Side-chain changes in a nanobody against Burkholderia pseudomallei acyl carrier protein

The starting design was a nanobody (VHH) modelled with its CDR loops against the helices of an acyl carrier protein from Burkholderia pseudomallei, and its framework along the target's N-terminal loop.

Target sequence: SASPAASPPQPGDAPAPARLHAYLRDKLSQVLKLPPERIETDASFASYGVDSIMAMALITALEKELGSLPKTLFFEHESIEELGEYLLERQGQERACHASNV

Starting nanobody: QVQLVESGGGLVQPRGSLRLSCAASGFTSSIIEMSWYRQAPGKEREMVSTILKSSGSTNYSDSVKGRFTISRDNAKNTVYLHMNSLKPEDTAVYYCNAFAFGENPWGQGTQVTVSS

A model of the two together, with the target as the first chain:
């Protein structure tokens, strides 16, 4: 049986990428001062006017909750979809390393 | 260790009210979203309501809009589901879920029964 810490996904559950996309949309909305519904998950960050100064502000805000992040984050990942994929993959690698540290 | 503890379920009459609570503890990453799901007998588990930690932004399924309210107490890592105008169709096991980066646990569930 599944433990309280984790269980298999069920058809009615929101998938992890969608939940992360909602979080990222919310963060961009706060920094960009735009309503969340104006932020598309597949649009480039540059299309919203994100420059290097704003990218660093976004990284700083994300690090409060997600831990240390590369300073190149918003140059290497150009949309919420790309960034979300990176974050999920990175977190999976970190959890695997931690779990094997026995 | 990561835990979600739900409480507040029970038997209630139609048009009645209940408040469910879900307390989170033991998380190693920040919780970014908490949510309530429900599963009625013979049906798939479905989303009821979600709340984002940072903004407090909420979302509701159409079936509960206007009747249920999700709220949070970030100091206690607790979310609440205030259920009003309950209907027999709301009868289900209600599950708390937390999305913390790398951790997505579920509670054991609390039964809500709405009977005439």
């Amino acid at each position: 049986s599944a433990s309280p810490a984790a269980s298999p996904p069920q058809p009615g559950d929101a998938p992890a990428p969608a939940r992360l996309h909602a979080y990222l949309r919310d963060k961009l909305s706060q920094v960009l001062k735009l309503p969340p519904e104006r932020i598309e998950t597949d649009a480039s960050f540059a299309s919203y006017g994100v420059d290097s100064i704003m990218a660093m502000a976004l990284i700083t805000a994300l690090e409060k909750e997600l831990g240390s992040l590369p300073k190149t984050l918003f140059f290497e990942h150009e949309s919420i979809e790309e960034l979300g994929e990176y974050l999920l993959e990175r977190q999976g690698q970190e959890r695997a390393c931690h779990a094997s540290n026995v | 260790q990561v835990q979600l503890v739900e409480s507040g379920g029970g038997l209630v009459q139609p048009r009645g009210s209940l408040r469910l609570s879900c307390a989170a503890s033991g998380f190693t990453s920040s919780i970014i979203e908490m949510s309530w799901y429900r599963q009625a007998p013979g049906k798939e588990r479905e989303m009821v309501s979600t709340i984002l930690k940072s903004s407090g932004s909420t979302n509701y399924s159409d079936s509960v809009k206007g009747r249920f309210t999700i709220s949070r107490d970030n100091a206690k890592n607790t979310v609440y589901l205030h259920m009003n105008s309950l209907k027999p169709e709301d009868t289900a096991v209600y599950y708390c879920n937390a999305f913390a980066f790398g951790e997505n646990p579920w509670g054991q569930g609390t039964q809500v029964t709405v009977s005439s």

Residues are numbered sequentially along each chain, not by an antibody scheme. The target's Arg19 formed a salt bridge with the binder's Glu33 and hydrogen bonds with its Ser35, Asn97 and Asn104. In CDR3, Phe99 and Phe101 covered a hydrophobic patch around target Leu20, while CDR2 met target Asp26. Framework residues Tyr37, Arg45 and Trp106 gathered around target Asp13. All structures and shifts in binding described here were computed, not measured.

1. The first mutant combined Ala98 to Tyr with Phe101 to Ser in CDR3, and computed binding went down sharply. Phe101 had rested against target Leu20, Leu66, Leu87 and Gln91, while Ala98 only grazed target Arg19. The mutant could not be placed reliably. Serine may have left the leucines uncovered, or tyrosine may have crowded the base of the loop. The starting sequence remained the working design.

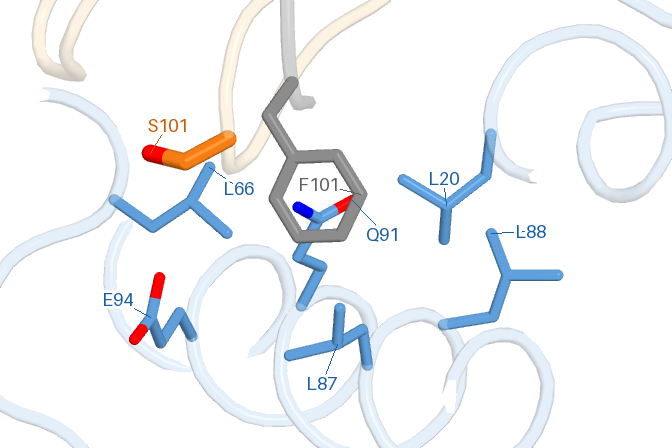
Phe101 to Ser near target Leu20, Leu66, Leu87 and Gln91, with the old side chain gray, the new one orange and target residues blue. These views use one predicted model apiece and draw its polar contacts as dashes; only those that persist from model to model count as bonds in the text.

2. Changing Ile32 to Leu in CDR1 had a positive predicted effect. Isoleucine had leaned on target Tyr23, and leucine kept that contact while also reaching target Glu65 and Leu66. The two are equal in size, but leucine branches farther from the backbone, which probably suited the shape of this surface. Leu32 was carried forward.

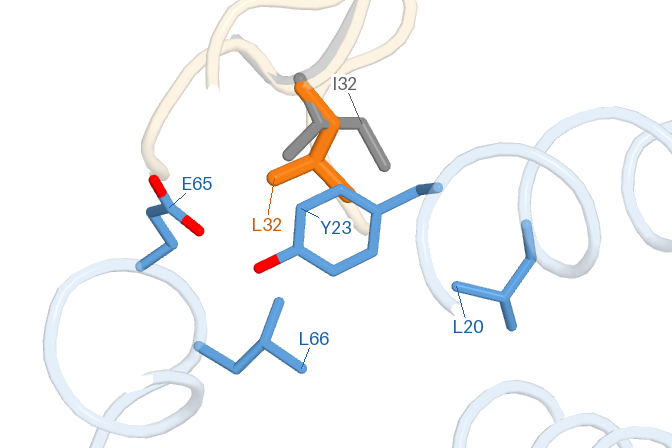
Ile32 to Leu beside target Leu20, Tyr23, Glu65 and Leu66.

3. Ser30 to Thr, together with the reversal of Leu32 to Ile, was predicted to diminish binding greatly. Ser30 had lain against target Glu65, and no dependable binding arrangement emerged for the mutant. The reversal presumably gave up leucine's extra reach. However, the starting design had docked with Ile32, so suspicion also fell on threonine, whose branch near the backbone may have disturbed CDR1.

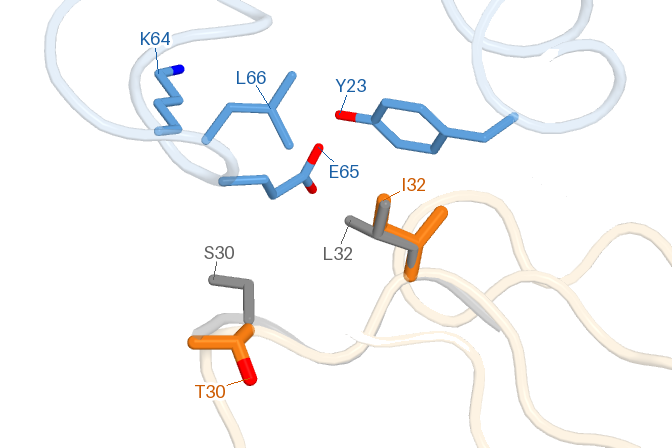
Ser30 to Thr and Leu32 to Ile, overlaid on the earlier pose near target Tyr23, Lys64, Glu65 and Leu66.

4. With Leu32 to His and Phe101 to Met, the nanobody was much less likely to bind, by the model. Both original side chains had touched target Leu66 and the largely nonpolar surface around it, but the mutant's position was uncertain. Histidine is more polar than leucine and methionine more flexible than phenylalanine, so either could have loosened the fit.

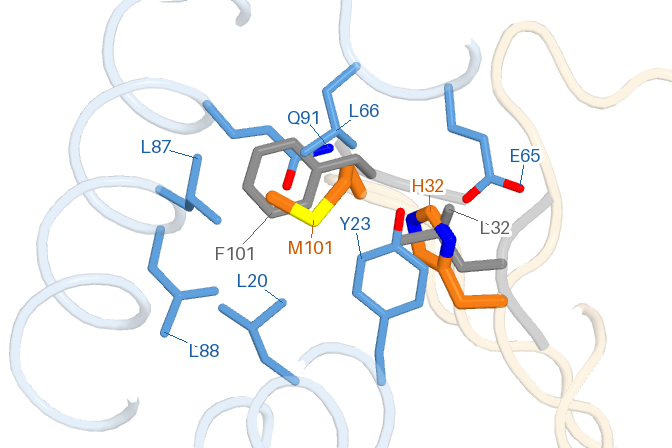
Leu32 to His and Phe101 to Met among target Leu20, Tyr23, Leu66 and Leu87.

5. Pairing Leu32 to Lys with Ser35 to Trp had a strongly negative predicted effect, and no credible complex was found. Lysine put a charge where leucine had met target Tyr23 and Leu66. Tryptophan replaced a small hydrogen-bond partner of target Arg19 with a bulky ring system. Either was a plausible cause.

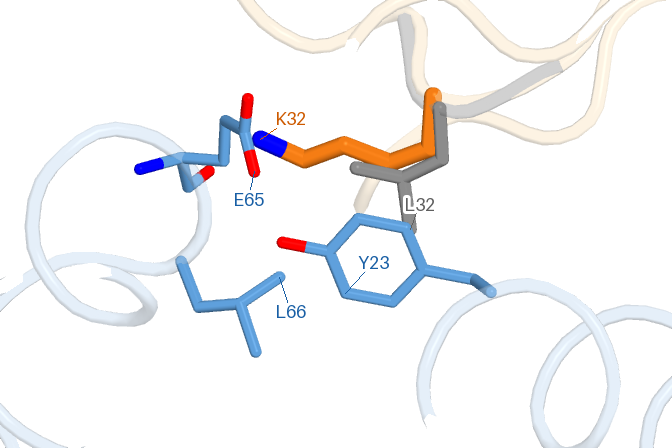
Leu32 to Lys, overlaid on the earlier pose beside target Tyr23, Glu65 and Leu66.

6. Leu32 to Arg, made alone, sent computed binding far down. Although target Glu65 offered a possible salt bridge, the nanobody had no well-defined placement. The likely lesson was that nonpolar contact with target Tyr23 and Leu66 mattered more here than a matching charge.

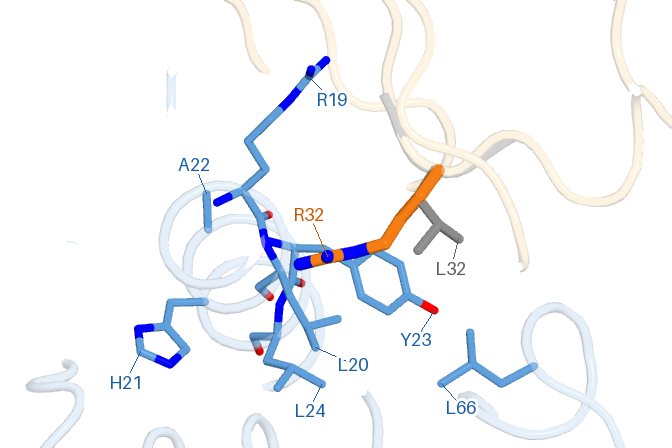
Leu32 to Arg, overlaid on the earlier pose near target Arg19, Leu20, Tyr23 and Leu66.

7. Phe99 to Trp plus Phe101 to Leu was predicted to diminish binding severely. Phe99 had fitted against target Ala16, Arg19 and Leu20, with Phe101 on the adjoining leucines. The mutant gave no trustworthy contacts to compare. Tryptophan may have been too large or leucine too small, and this pair could not separate the two.

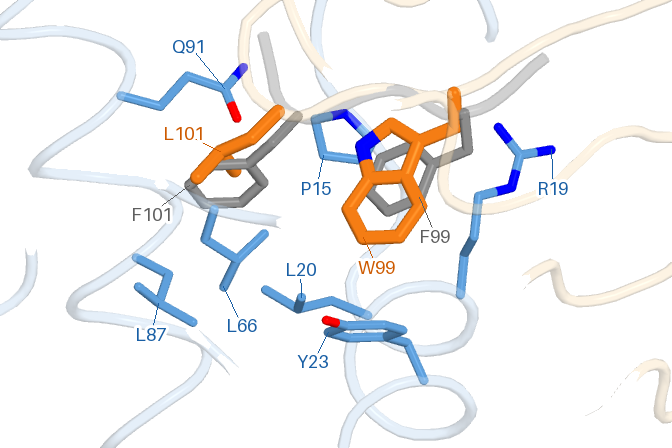
Phe99 to Trp and Phe101 to Leu near target Arg19, Leu20, Tyr23 and Leu66.

8. On shortening Glu33 to Asp in CDR1, computed binding went up. Both acids formed a salt bridge with target Arg19, and the binder's Ser57 gained a hydrogen bond to target Asp26. The shorter side chain may have held the bridge with less freedom of movement, or let CDR2 settle differently. Asp33 joined Leu32 in the working design.

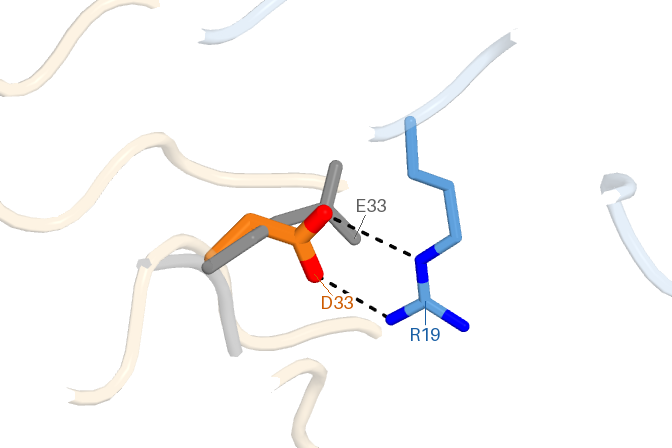
Glu33 to Asp beside target Arg19.

9. Ser54 to Ile in CDR2, with Phe101 to Leu, left computed binding about level. In the working design, Ser54 had hydrogen-bonded to target Lys27, whereas isoleucine lay against target Glu65. Leu101 kept target Leu20 and Gln91 but lost Leu66 and Leu87. The nanobody shifted, giving up framework contacts with target Pro11 and Ala14. The contacts did not explain why these losses cost so little, and the mutant was not kept.

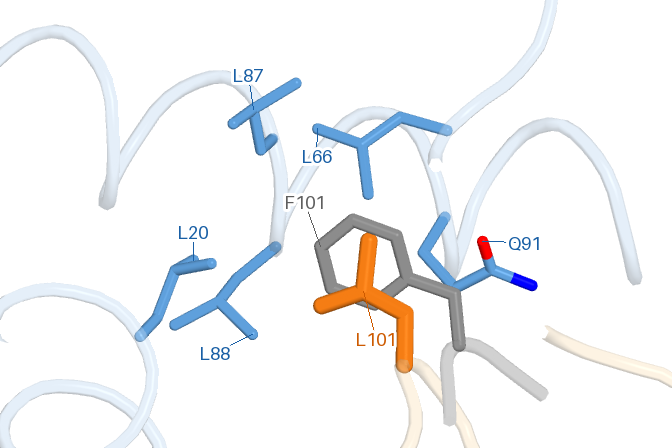
Phe101 to Leu with target Leu20, Leu66, Leu87, Leu88 and Gln91.

10. Ser54 to Thr, again with Phe101 to Leu, was predicted to boost binding. Threonine hydrogen-bonded to target Asp26 and nestled against target Tyr23 and Lys27, although the binder's Ser57 lost its bond to that aspartate. Leu101 touched target Leu20, Leu66 and Gln91. Only position 54 distinguished this mutant from the previous one, suggesting that a hydroxyl suited this polar site better than a pure hydrocarbon. Leucine's own contribution was not isolated. Both changes were kept.

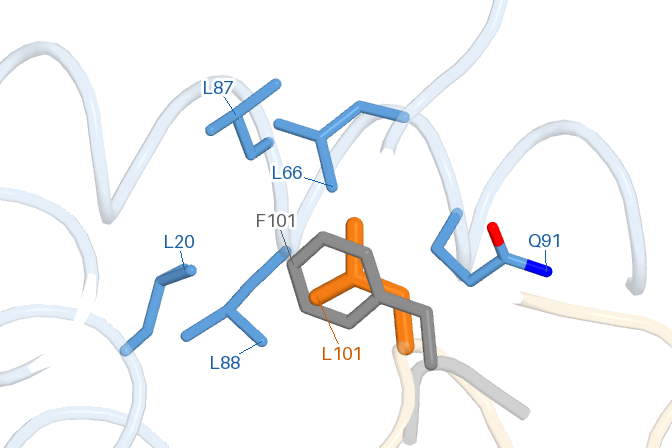
Phe101 to Leu alongside target Leu20, Leu66, Leu87 and Gln91.

11. Ser30 to Arg and Gly102 to Asp made the nanobody more likely to bind, by the model. Ser30 had been hydrogen-bonded to the backbone of target Glu65, a residue that arginine only brushed. In CDR3, glycine had scarcely reached target Gln91 and Arg95, while Asp102 made a backbone hydrogen bond to Arg95, perhaps helped by the opposite charges. The binder's Thr54 switched its hydrogen bond from target Asp26 to Lys27 and, along with Ser55, gained contact with target Gln30. Neither change could be credited alone, and both entered the working design.

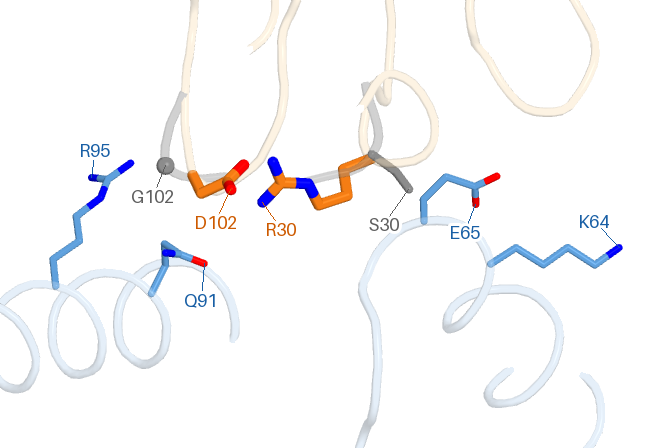
Ser30 to Arg and Gly102 to Asp with target Lys64, Glu65, Gln91 and Arg95.

12. For Asp33 to Val, the predicted effect was strongly negative. The salt bridge to target Arg19 disappeared, leaving only a glancing contact. Valine is close to aspartate in size but has no charge, so this single change pointed to the ion pair as a main support of the interface.

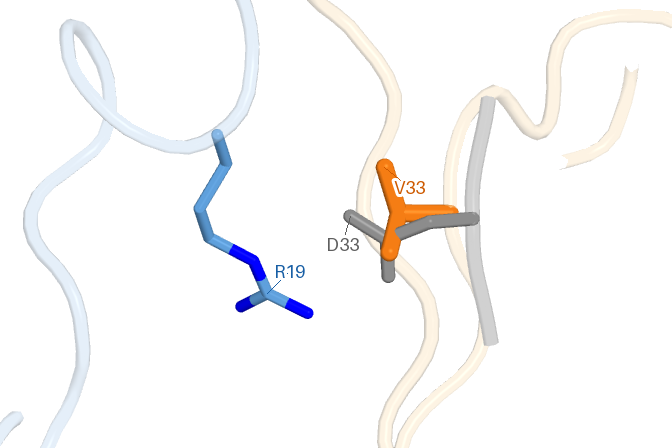
Asp33 to Val next to target Arg19.

13. With Thr54 to Ile and Ser55 to Asp, computed binding went down steeply. Thr54 had hydrogen-bonded to target Lys27, and Ser55 to target Asp26 through both backbone and side chain. The mutant could not be docked with confidence. Repulsion between the new aspartate and target Asp26 seemed likely, though losing the threonine hydroxyl could also have contributed.

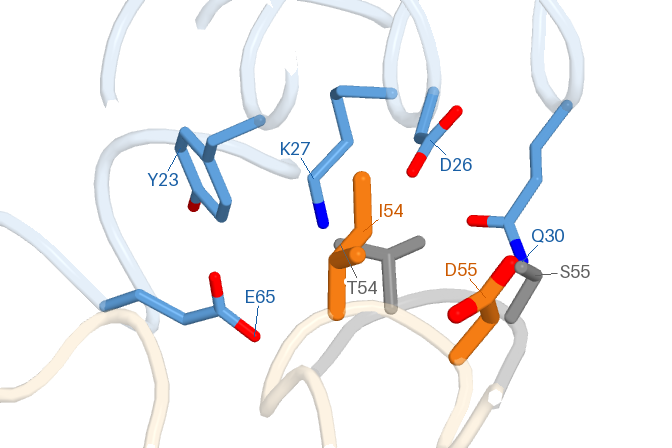
Thr54 to Ile and Ser55 to Asp near target Tyr23, Asp26, Lys27 and Gln30.

14. Ile31 to Arg in CDR1 left the nanobody far less likely to bind, by the model. Isoleucine had made only marginal contact with target Glu65, and the mutant's placement was unresolved, so contacts did not explain the drop. Ile31 may have supported the shape of its own loop.

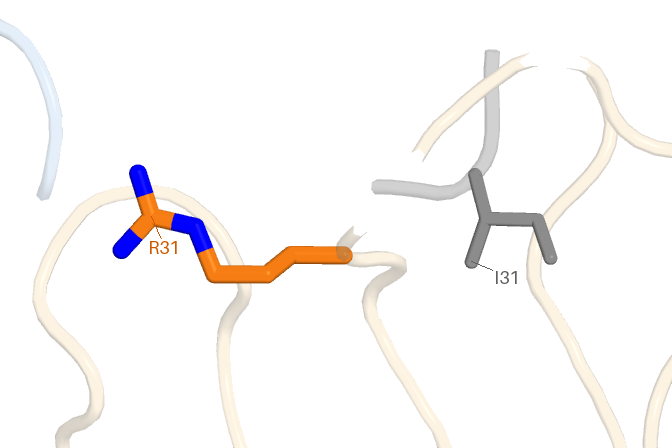
Ile31 to Arg, overlaid on the earlier pose, with no target residue close enough to draw.

15. Asn104 to Ile in CDR3 had a negative predicted effect. By this stage the asparagine only skimmed target Arg19, as did isoleucine. The losses appeared in CDR2, where Lys53 left target Glu65, Thr54 lost its hydrogen bond to target Lys27, and Ser55 left target Gln30. This suggested an indirect effect on how the loops were seated.

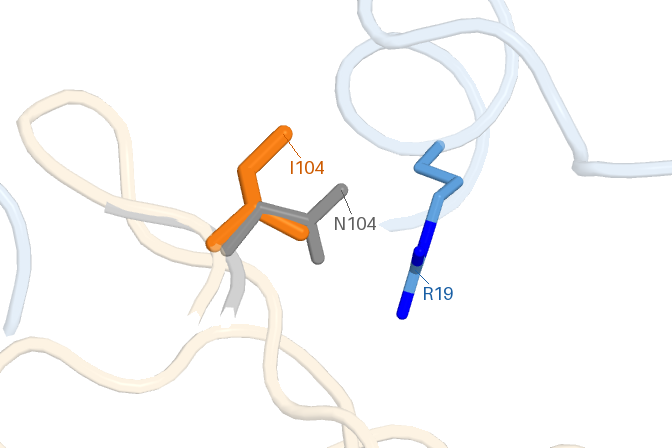
Asn104 to Ile near target Arg19.

16. Ser29 to Tyr in CDR1 and Asn97 to Tyr in CDR3 were together predicted to diminish binding greatly. Ser29 had sat at the fringe, near target Lys64 and Glu65, while Asn97 had hydrogen-bonded to target Arg19. No reliable complex emerged. Crowding around that arginine was a reasonable guess, but Tyr29 could not be ruled out.

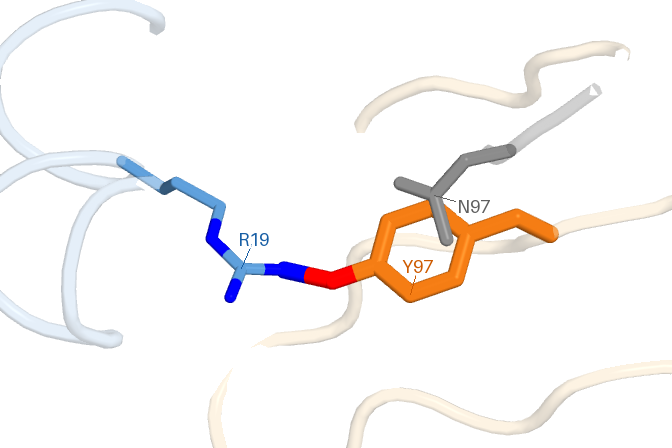
Asn97 to Tyr beside target Arg19.

17. After Arg30 to Leu and Ser55 to His, computed binding went down markedly. The local contacts looked reasonable: leucine lay against target Glu65, and histidine kept the hydrogen bonds to target Asp26 while touching target Ser29 and Gln30. The binder's Ser57 also regained its bond to that aspartate. However, the nanobody moved, and its Leu32, Tyr37 and Glu44 lost contacts with target Glu65, Ala14 and Pro11, respectively. The displacement probably outweighed the local gains, and neither change was kept.

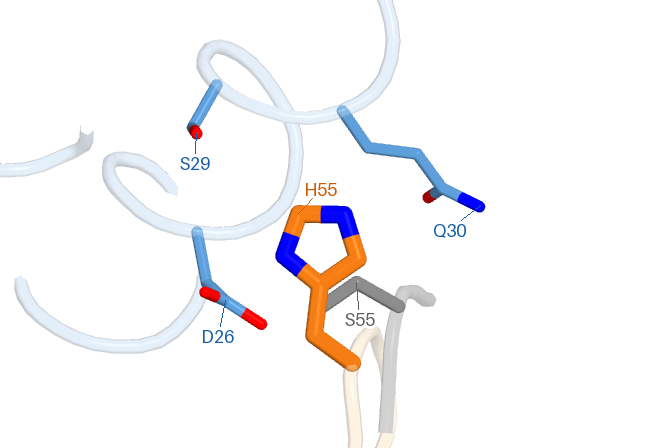
Ser55 to His with target Asp26, Ser29 and Gln30.

The best design overall was mutant 11, carrying Ser30 to Arg, Ile32 to Leu, Glu33 to Asp, Ser54 to Thr, Phe101 to Leu and Gly102 to Asp. Its predicted binding was far better than that of the starting design, and its interface was modelled with confidence.

Final nanobody: QVQLVESGGGLVQPRGSLRLSCAASGFTSRILDMSWYRQAPGKEREMVSTILKTSGSTNYSDSVKGRFTISRDNAKNTVYLHMNSLKPEDTAVYYCNAFALDENPWGQGTQVTVSS

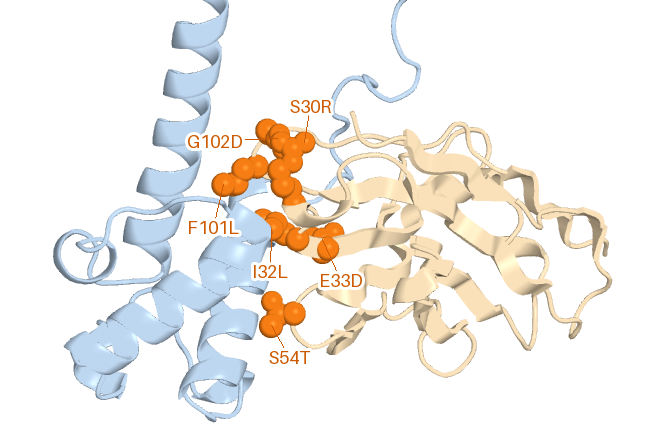
The whole final complex, with the target pale blue, the binder pale orange and side chains that differ from the start as orange spheres.

Against this target, the predictions favored a binder that surrounds target Arg19 with a short acid at position 33 and small hydrogen-bonding side chains at 35 and 97. Next to these, they favored nonpolar cover for target Leu20, Tyr23 and Leu66, supplied by the binder's Leu32, Phe99 and either Leu or Phe at 101. Small hydroxyl-bearing residues at binder positions 54 and 55 suited target Asp26, Lys27 and Gln30. The binder's Arg30 and Asp102 were favored as a pair, and its framework stayed against the target's N-terminal loop.

The predictions argued against arginine at binder positions 31 or 32, removing the acid at 33, and isoleucine at 104. Larger rings at 35, 97 or 99, and aspartate or histidine at 55, also looked unfavorable, although those were only tried alongside other changes.